# Tuning a nanobody against S100-A8

The target is protein S100-A8: MLTELEKALNSIIDVYHKYSLIKGNFHAVYRDDLKKLLETECPQYIRKKGADVWFKELDINTDGAVNFQEFLILVIKMGVAAHKKSHEESHKE

The starting nanobody, numbered sequentially like the target: QVQLQESGGGLVQAGDSLRLSCTTSGSGFIILASGWFRQAPGEEREFGASINSAGNTYYADSVKGRFTISRDNAKNTVYLQMNSLKAEDTAVYYCAAFVRLIGEPYQWRDYWGQGTQVTVSS

Backbone model:
């Protein structure tokens, strides 16, 4: 039986592979693939930073692709933001 | 158990063609993508070509237009047709498959062949 955390990790890994297997290296999410990932999988408060900004931030080794470790940086930032928002009310009208 | 076996390497002259084959054997897996990578002495292994489960292909710039990856699903075999070979194509060529093992928990695996030498003389 998988724990709840193990199930969550499998889901994160599945999301990564959905985009890393579109083309090229099996473990690479290219700039245009990252754009699709952001549009499909991420909430607006993450997407608003923009795909090019995210790509520059995530492609730490500057090889033109986001590997799984770099993708986890996005997941961490999403988690921190989501947790914070779950404790706050929106101040927008 | 998943095993990959390359064949078709050899010594050829510049301008020649060569076809590599990679057969995947075993059971209990789904192939999500297959590819060919190469490594020249003293260099990092580099991407050459890939084909995913939907049949979409992708090529490194250095081989685009000269190499063609294809797949025969009935034989679990992936091919690399290499045309207009150059001295700089000399390398050990590795096939790779990215699979998901059938069952729970989810297991994703890279499998690699042992490599086949391609040598292109001037």
């Amino acid at each position: 039986m998988l724990t709840e955390l193990e199930k969550a990790l499998n889901s994160i890994i599945d999301v990564y592979h959905k985009y890393s297997l579109i083309k090229g290296n099996f473990h690479a999410v290219y700039r245009d693939d990252l754009k699709k990932l952001l549009e499909t999988e991420c909430p607006q408060y993450i997407r608003k930073k923009g795909a090019d900004v995210w790509f520059k931030e995530l492609d730490i080794n500057t090889d033109g692709a986001v590997n799984f470790q770099e993708f986890l940086i996005l997941v961490i930032k999403m988690g921190v933001a989501a947790h914070k928002k779950s404790h706050e009310e929106s101040h927008k009208e | 158990q998943v095993q990959l076996q390359e064949s078709g390497g050899g010594l050829v002259q510049a301008g020649d063609s060569l076809r590599l084959s990679c057969t995947t054997s075993g059971s209990g897996f789904i192939i999500l993508a297959s590819g060919w990578f190469r490594q020249a002495p003293g260099e990092e292994r580099e991407f050459g070509a890939s084909i995913n489960s939907a049949g979409n292909t992708y090529y490194a710039d250095s081989v685009k237009g000269r190499f063609t990856i294809s797949r025969d699903n009935a034989k679990n075999t992936v091919y690399l047709q290499m045309n207009s070979l150059k001295a700089e194509d000399t390398a050990v060529y590795y096939c790779a498959a990215f699979v998901r093992l059938i069952g729970e928990p989810y297991q994703w695996r890279d499998y690699w062949g042992q490599g086949t030498q391609v040598t292109v003389s001037s």

Every structure here is computed, and every reported effect rests on a prediction of the interface rather than a measurement.

## Mutant 1

Q: The binder's Ser34 (CDR1) grazes target Phe26, and its Ser50 (CDR2) hydrogen-bonds to the backbone of target Gly24. Is the predicted effect of p.Ser34Tyr with p.Ser50Tyr on affinity positive, negative, or null?

A: Negative. The complex cannot be modelled reliably. Large rings may crowd the target's loop, though either mutation could be responsible. The starting design remains the running best.

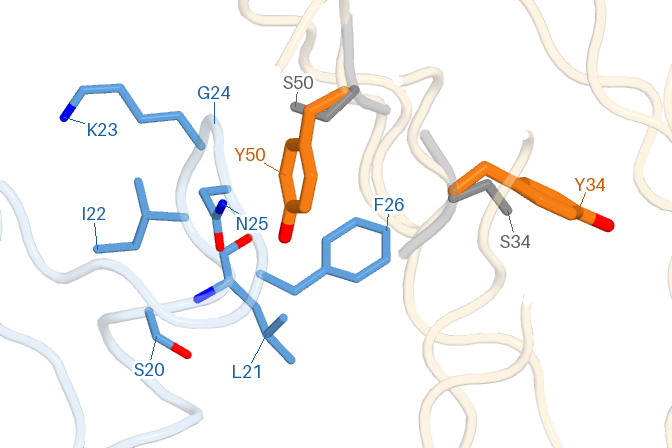
p.Ser34Tyr and p.Ser50Tyr laid onto the earlier pose near target Gly24 and Phe26, with old side chains gray, new ones orange and target residues blue. Here and below, any dashes link polar atoms that lie close in one sampled model; the description keeps to bonds found in a majority of the models.

## Mutant 2

Q: Beside binder Ser50 and its bond to target Gly24, binder Asn52 hydrogen-bonds to the target backbone at Leu21 and Ile22. Up, down, or flat: where do p.Ser50Glu and p.Asn52His send predicted binding?

A: Flat, so neither is kept. Glu50 preserves the bond and reaches target Lys23 and Phe26, while His52 simply rests against Leu21. Binder Ala96 and Glu104 also meet target Phe26 and Leu2, respectively. Added packing may offset the lost backbone bonds.

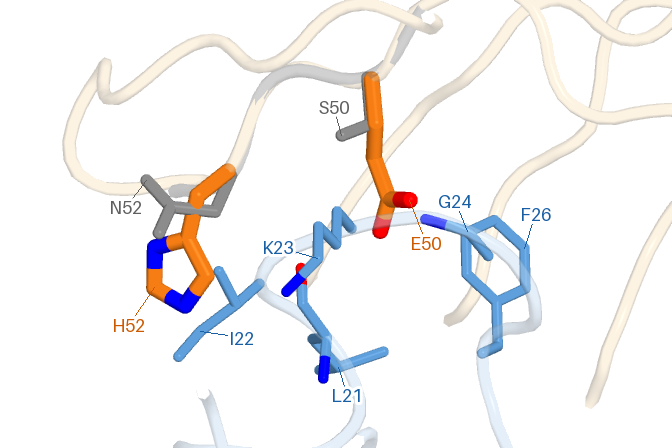
p.Ser50Glu and p.Asn52His near target Leu21 to Gly24 and Phe26, with the old binder laid onto the new pose.

## Mutant 3

Q: In the binder's CDR3, Ala97 skims target Phe26 and Ile102 has no lasting target contact. Do p.Ala97Ile and p.Ile102Leu leave modelled binding better or worse than the running best?

A: Better, and both are kept. Neither position gains contacts, but binder Ala96 now lies against target Phe26. The pair may act indirectly, by adjusting the shape of CDR3.

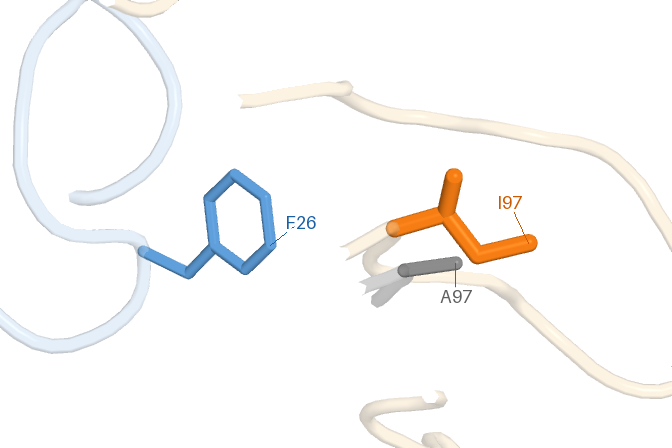
p.Ala97Ile beside target Phe26.

## Mutant 4

Q: Binder Ala54, in CDR2, makes no steady contact with the target. Is p.Ala54Asp harmful or helpful to predicted binding?

A: Helpful, apparently, and it joins the running best. Asp54 also stays clear of the target, although binder Tyr106 picks up target Asp14. The contacts offer no direct explanation.

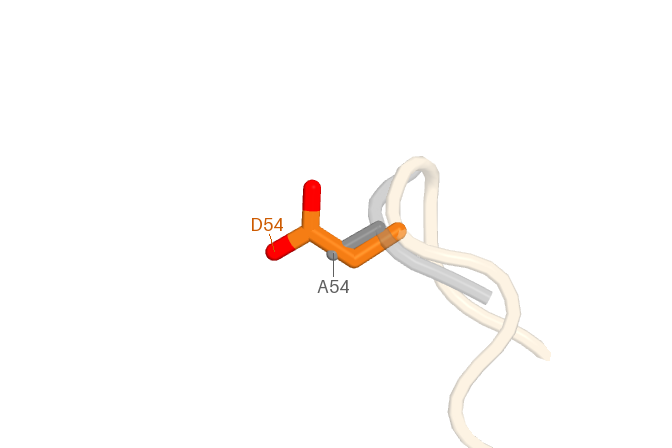
p.Ala54Asp, with no target residue close enough to draw.

## Mutant 5

Q: Binder Ala33 (CDR1) touches target Phe26, and binder Tyr106 (CDR3) leans on the target's helical Asn10 and Asp14. Is the computed effect of p.Ala33Ile with p.Tyr106His positive, negative, or null?

A: Positive, and both carry forward. Ile33 spans target Leu21, Lys23 and Phe26. His106 keeps Asn10 and hydrogen-bonds to Asp14, which binder Trp108 lets go. Fuller hydrophobic packing and a polar partner for the carboxylate are both plausible causes, but their shares cannot be separated.

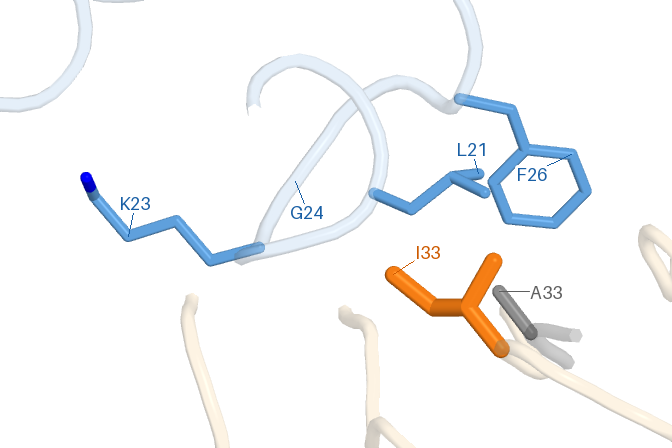
p.Ala33Ile among target Leu21, Lys23, Gly24 and Phe26.

## Mutant 6

Q: Binder Gly35, in CDR1, only brushes target Phe26. Does p.Gly35Tyr move predicted binding up, down, or leave it flat?

A: Down, sharply, and the mutation is dropped. No dependable binding arrangement emerges. Glycine has no side chain, and a tyrosine probably intrudes on the space that target Phe26 needs.

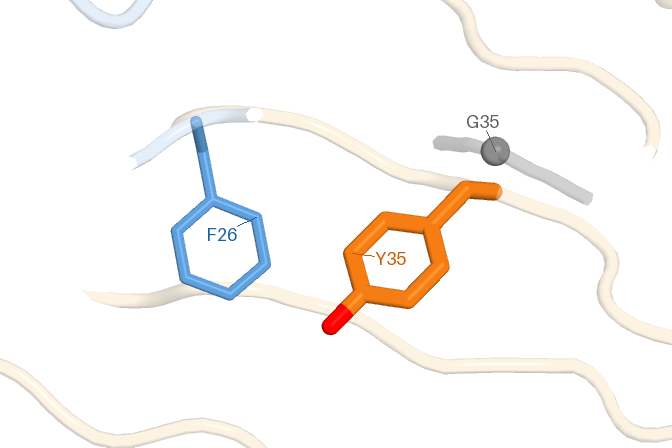
p.Gly35Tyr next to target Phe26.

## Mutant 7

Q: Binder Trp108, in CDR3, rests against His17 on the target's helix. Is p.Trp108His expected to bind better or worse than the running best?

A: Neither; predicted binding looks about equal, and tryptophan stays. His108 makes only glancing contact with target Asp14 and His17, which suggests that the large indole is not essential.

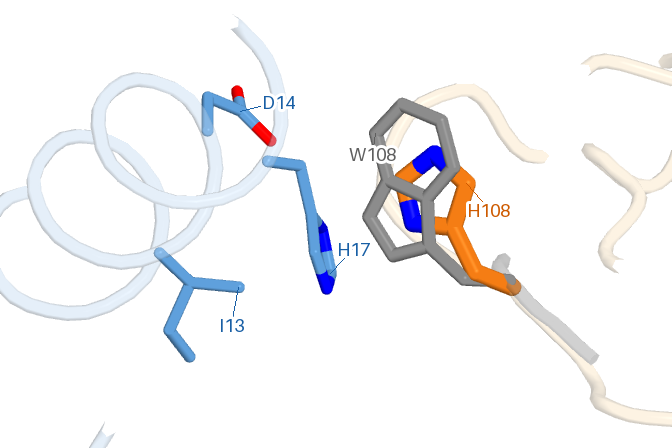
p.Trp108His facing target Ile13, Asp14 and His17.

## Mutant 8

Q: Binder Ser34 sits at the fringe of target Phe26, and binder Trp108 meets target His17. Is p.Ser34Gln with p.Trp108Pro harmful or helpful in the prediction?

A: Harmful, apparently, so both are discarded. The new residues keep their predecessors' contacts. Binder Phe47 gains target Asn25, but binder His106 loses target Asn10. Proline may bend CDR3, or glutamine may fit poorly.

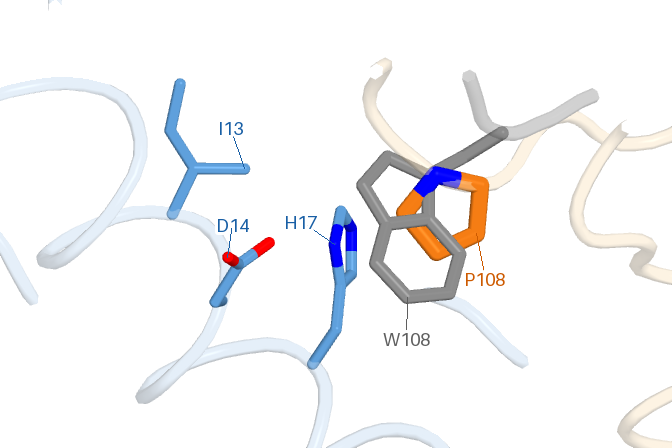
p.Trp108Pro alongside target Ile13, Asp14 and His17.

## Mutant 9

Q: Binder Tyr58 (CDR2) covers target Lys23, Gly24 and Tyr30, while binder Asp110 (CDR3) touches and hydrogen-bonds to target His27. Is the effect of p.Tyr58Asn with p.Asp110Ile on predicted affinity positive, negative, or null?

A: Strongly negative, and the running best stands. The binder's placement becomes uncertain. Asparagine lacks the broad ring and isoleucine's side chain cannot hydrogen-bond, so either loss could explain the drop.

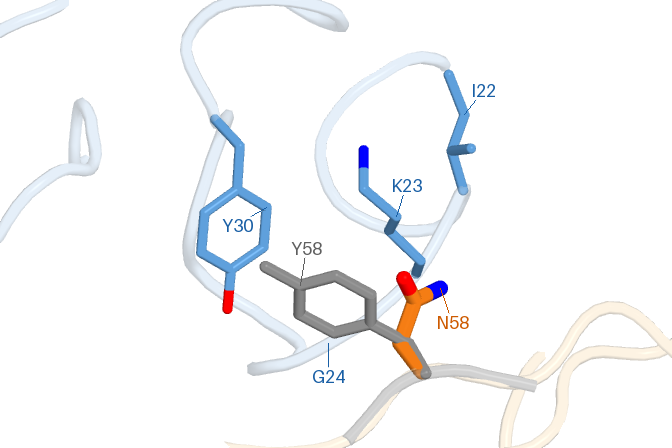
p.Tyr58Asn laid onto the earlier pose near target Lys23, Gly24 and Tyr30.

## Mutant 10

Q: Binder Thr57, in CDR2, has no regular partner on the target. Up, down, or flat: how does p.Thr57Ile affect modelled binding?

A: Up, giving a new running best. Ile57 has no partner either, but binder Phe37 meets target Asn25, and binder Asn52 regains a bond to the backbone of target Leu21. CDR2 may settle more favorably, though the link is indirect.

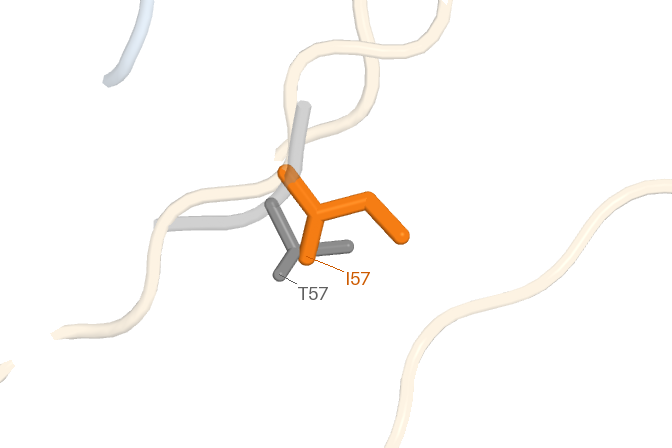
p.Thr57Ile, with no target residue near enough to show.

## Mutant 11

Q: Binder Trp108 still lies against target His17. Does p.Trp108Arg leave predicted binding better or worse than the running best?

A: Neither; it looks about equal, and the mutation is not adopted. Arg108 keeps His17 and forms a salt bridge with target Asp14, while binder Phe37 loses target Asn25. The charge pair may earn little because water competes for both partners.

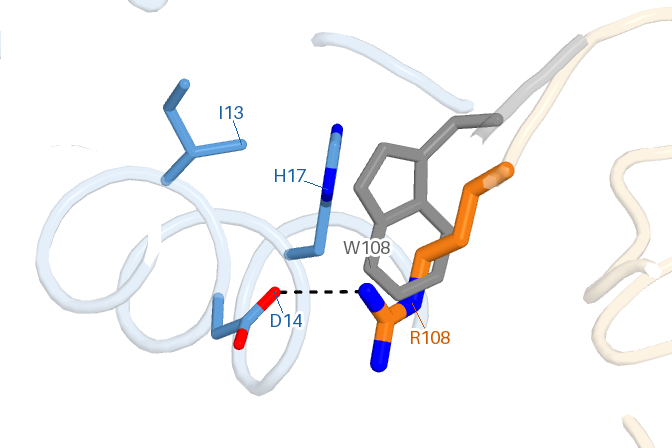
p.Trp108Arg opposite target Ile13, Asp14 and His17.

## Mutant 12

Q: Target Phe26 is grazed by binder Ser34 and pressed by binder Ala96 of CDR3. Is p.Ser34Val with p.Ala96Ile harmful or helpful to computed binding?

A: Very harmful, apparently, and both are rejected. The complex has no trustworthy model. Branched side chains may overfill the space around Phe26, but neither can be singled out.

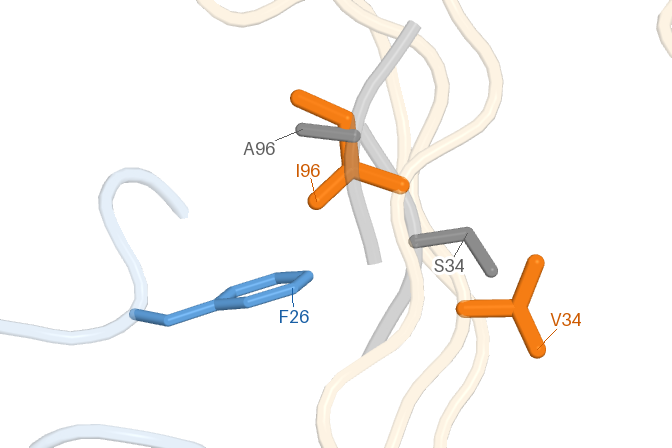
p.Ser34Val and p.Ala96Ile around target Phe26.

## Mutant 13

Q: Binder Ile33 nestles among target Leu21, Lys23 and Phe26, and binder Trp108 touches target His17. Is the predicted effect of p.Ile33Met with p.Trp108Ile positive, negative, or null?

A: Negative by a wide margin, so neither is retained. The binding geometry is left in doubt. Position 108 tolerates histidine and arginine, which casts some suspicion on the long, flexible Met33, but isoleucine at 108 is not tested alone.

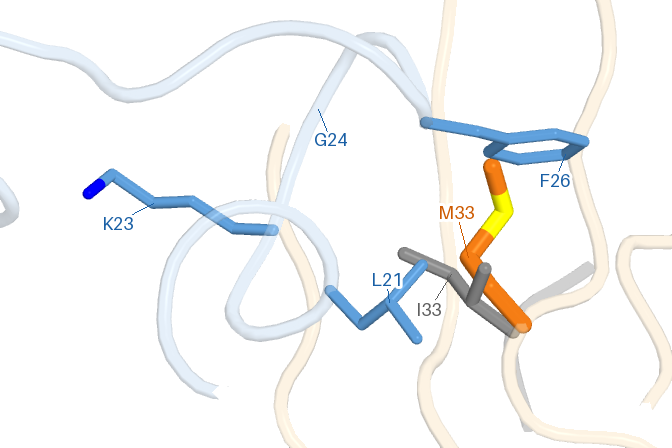
p.Ile33Met laid onto the earlier pose near target Leu21, Lys23 and Phe26.

## Mutant 14

Q: Binder Ile33 contacts target Leu21, Lys23 and Phe26, and neighboring Ser34 just reaches Phe26. Do p.Ile33Leu and p.Ser34Thr take expected binding up, down, or leave it flat?

A: Far down, and the running best is unchanged. Both positions keep their partners, yet binder Phe37 loses target Asn25 and binder Asn52 loses its bond to target Leu21. Small changes of shape may shift the surrounding fit, though these contacts hardly explain so large a fall.

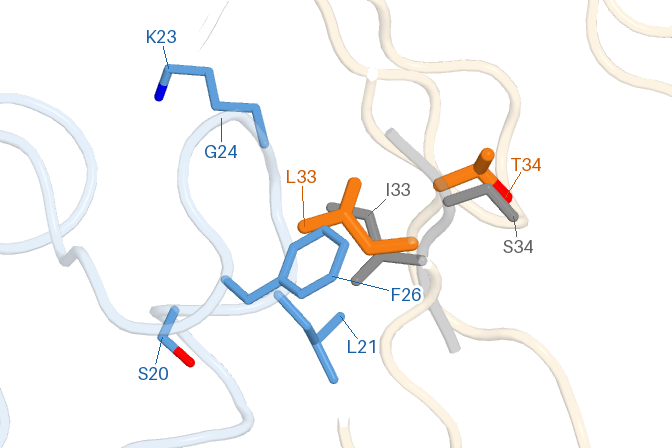
p.Ile33Leu and p.Ser34Thr near target Leu21, Lys23 and Phe26.

## Mutant 15

Q: Binder Asn52 hydrogen-bonds to the backbone of target Leu21 and Ile22 and also rests on Ile22. Is p.Asn52Val predicted to bind better or worse than the running best?

A: Much worse, so asparagine stays. Val52 only skims those residues. Binder Ser50 loses packing with target Gly24 and binder Tyr58 with target Tyr30, although binder Trp108 regains target Asp14. Valine probably leaves the target's backbone without a polar partner. Histidine also loses these bonds in mutant 2, but it is polar and may be helped by Glu50.

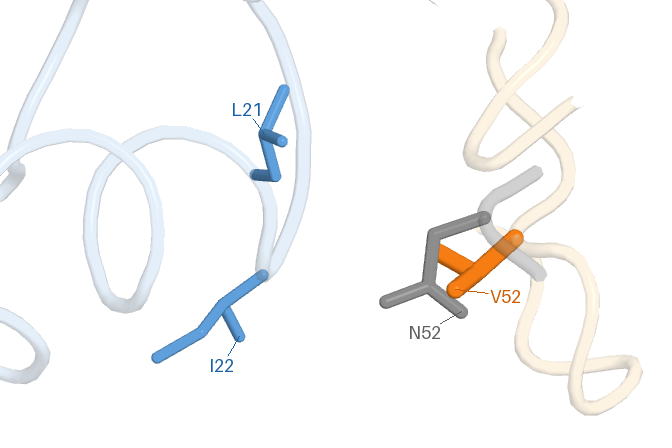
p.Asn52Val beside target Leu21 and Ile22.

## Mutant 16

Q: Binder Asp110 lies against target His27 and hydrogen-bonds to it. Is p.Asp110Glu harmful or helpful to predicted affinity?

A: Helpful, apparently, and it is kept. Glu110 holds the bond to His27 and now touches target Phe26. The extra methylene likely adds reach without sacrificing the carboxylate.

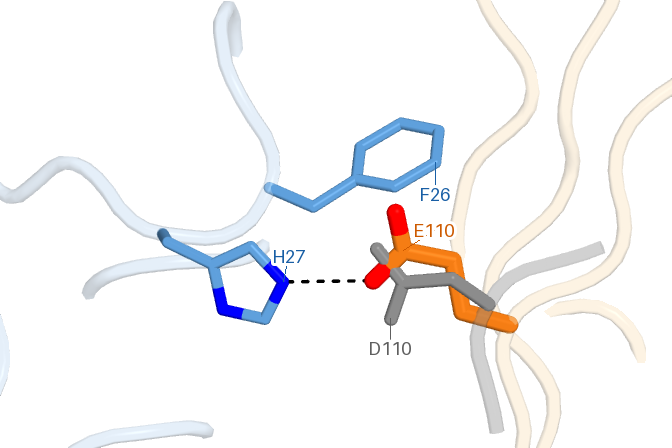
p.Asp110Glu with target Phe26 and His27.

## The resulting design

Mutant 16 is the overall best, confidently modelled and predicted to bind far better than the start. It carries p.Ala33Ile, p.Ala54Asp, p.Thr57Ile, p.Ala97Ile, p.Ile102Leu, p.Tyr106His and p.Asp110Glu.

Its sequence: QVQLQESGGGLVQAGDSLRLSCTTSGSGFIILISGWFRQAPGEEREFGASINSDGNIYYADSVKGRFTISRDNAKNTVYLQMNSLKAEDTAVYYCAIFVRLLGEPHQWREYWGQGTQVTVSS

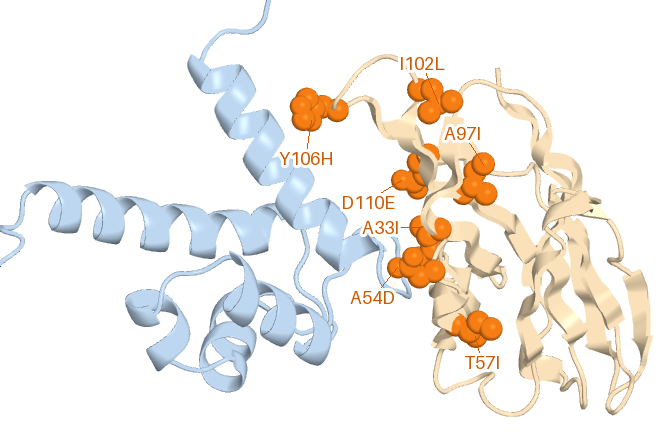
The whole final complex, with the target pale blue, the binder pale orange and side chains that differ from the start as orange spheres.

## What S100-A8 wants from a binder

The predictions favor a snug, largely hydrophobic cradle for target Phe26, made here by binder Ile33, Phe37, Ala96 and Phe98, with Leu32, Ile33 and Phe98 also covering target Leu21. Along the same target loop, they favor polar side chains at binder positions 50 and 52 to meet the backbone of Leu21, Ile22 and Gly24. Aromatic binder residues complete the cover: Phe47 on target Gly24, and Tyr58 on Lys23, Gly24 and Tyr30.

For target His27, the models prefer glutamate to aspartate at binder position 110. On the helix, the best design offers His106 to target Asn10 and Asp14, while binder position 108, facing His17, accepts tryptophan, histidine or arginine about equally. Positions without direct contact, such as binder 54 and 57, can also improve predicted binding.

The predictions argue against a bulky residue at binder position 35 and a nonpolar one such as valine at 52. Replacing binder Ser34, Ile33 or Tyr58, or enlarging Ala96, also looks risky, though that evidence comes only from paired mutations.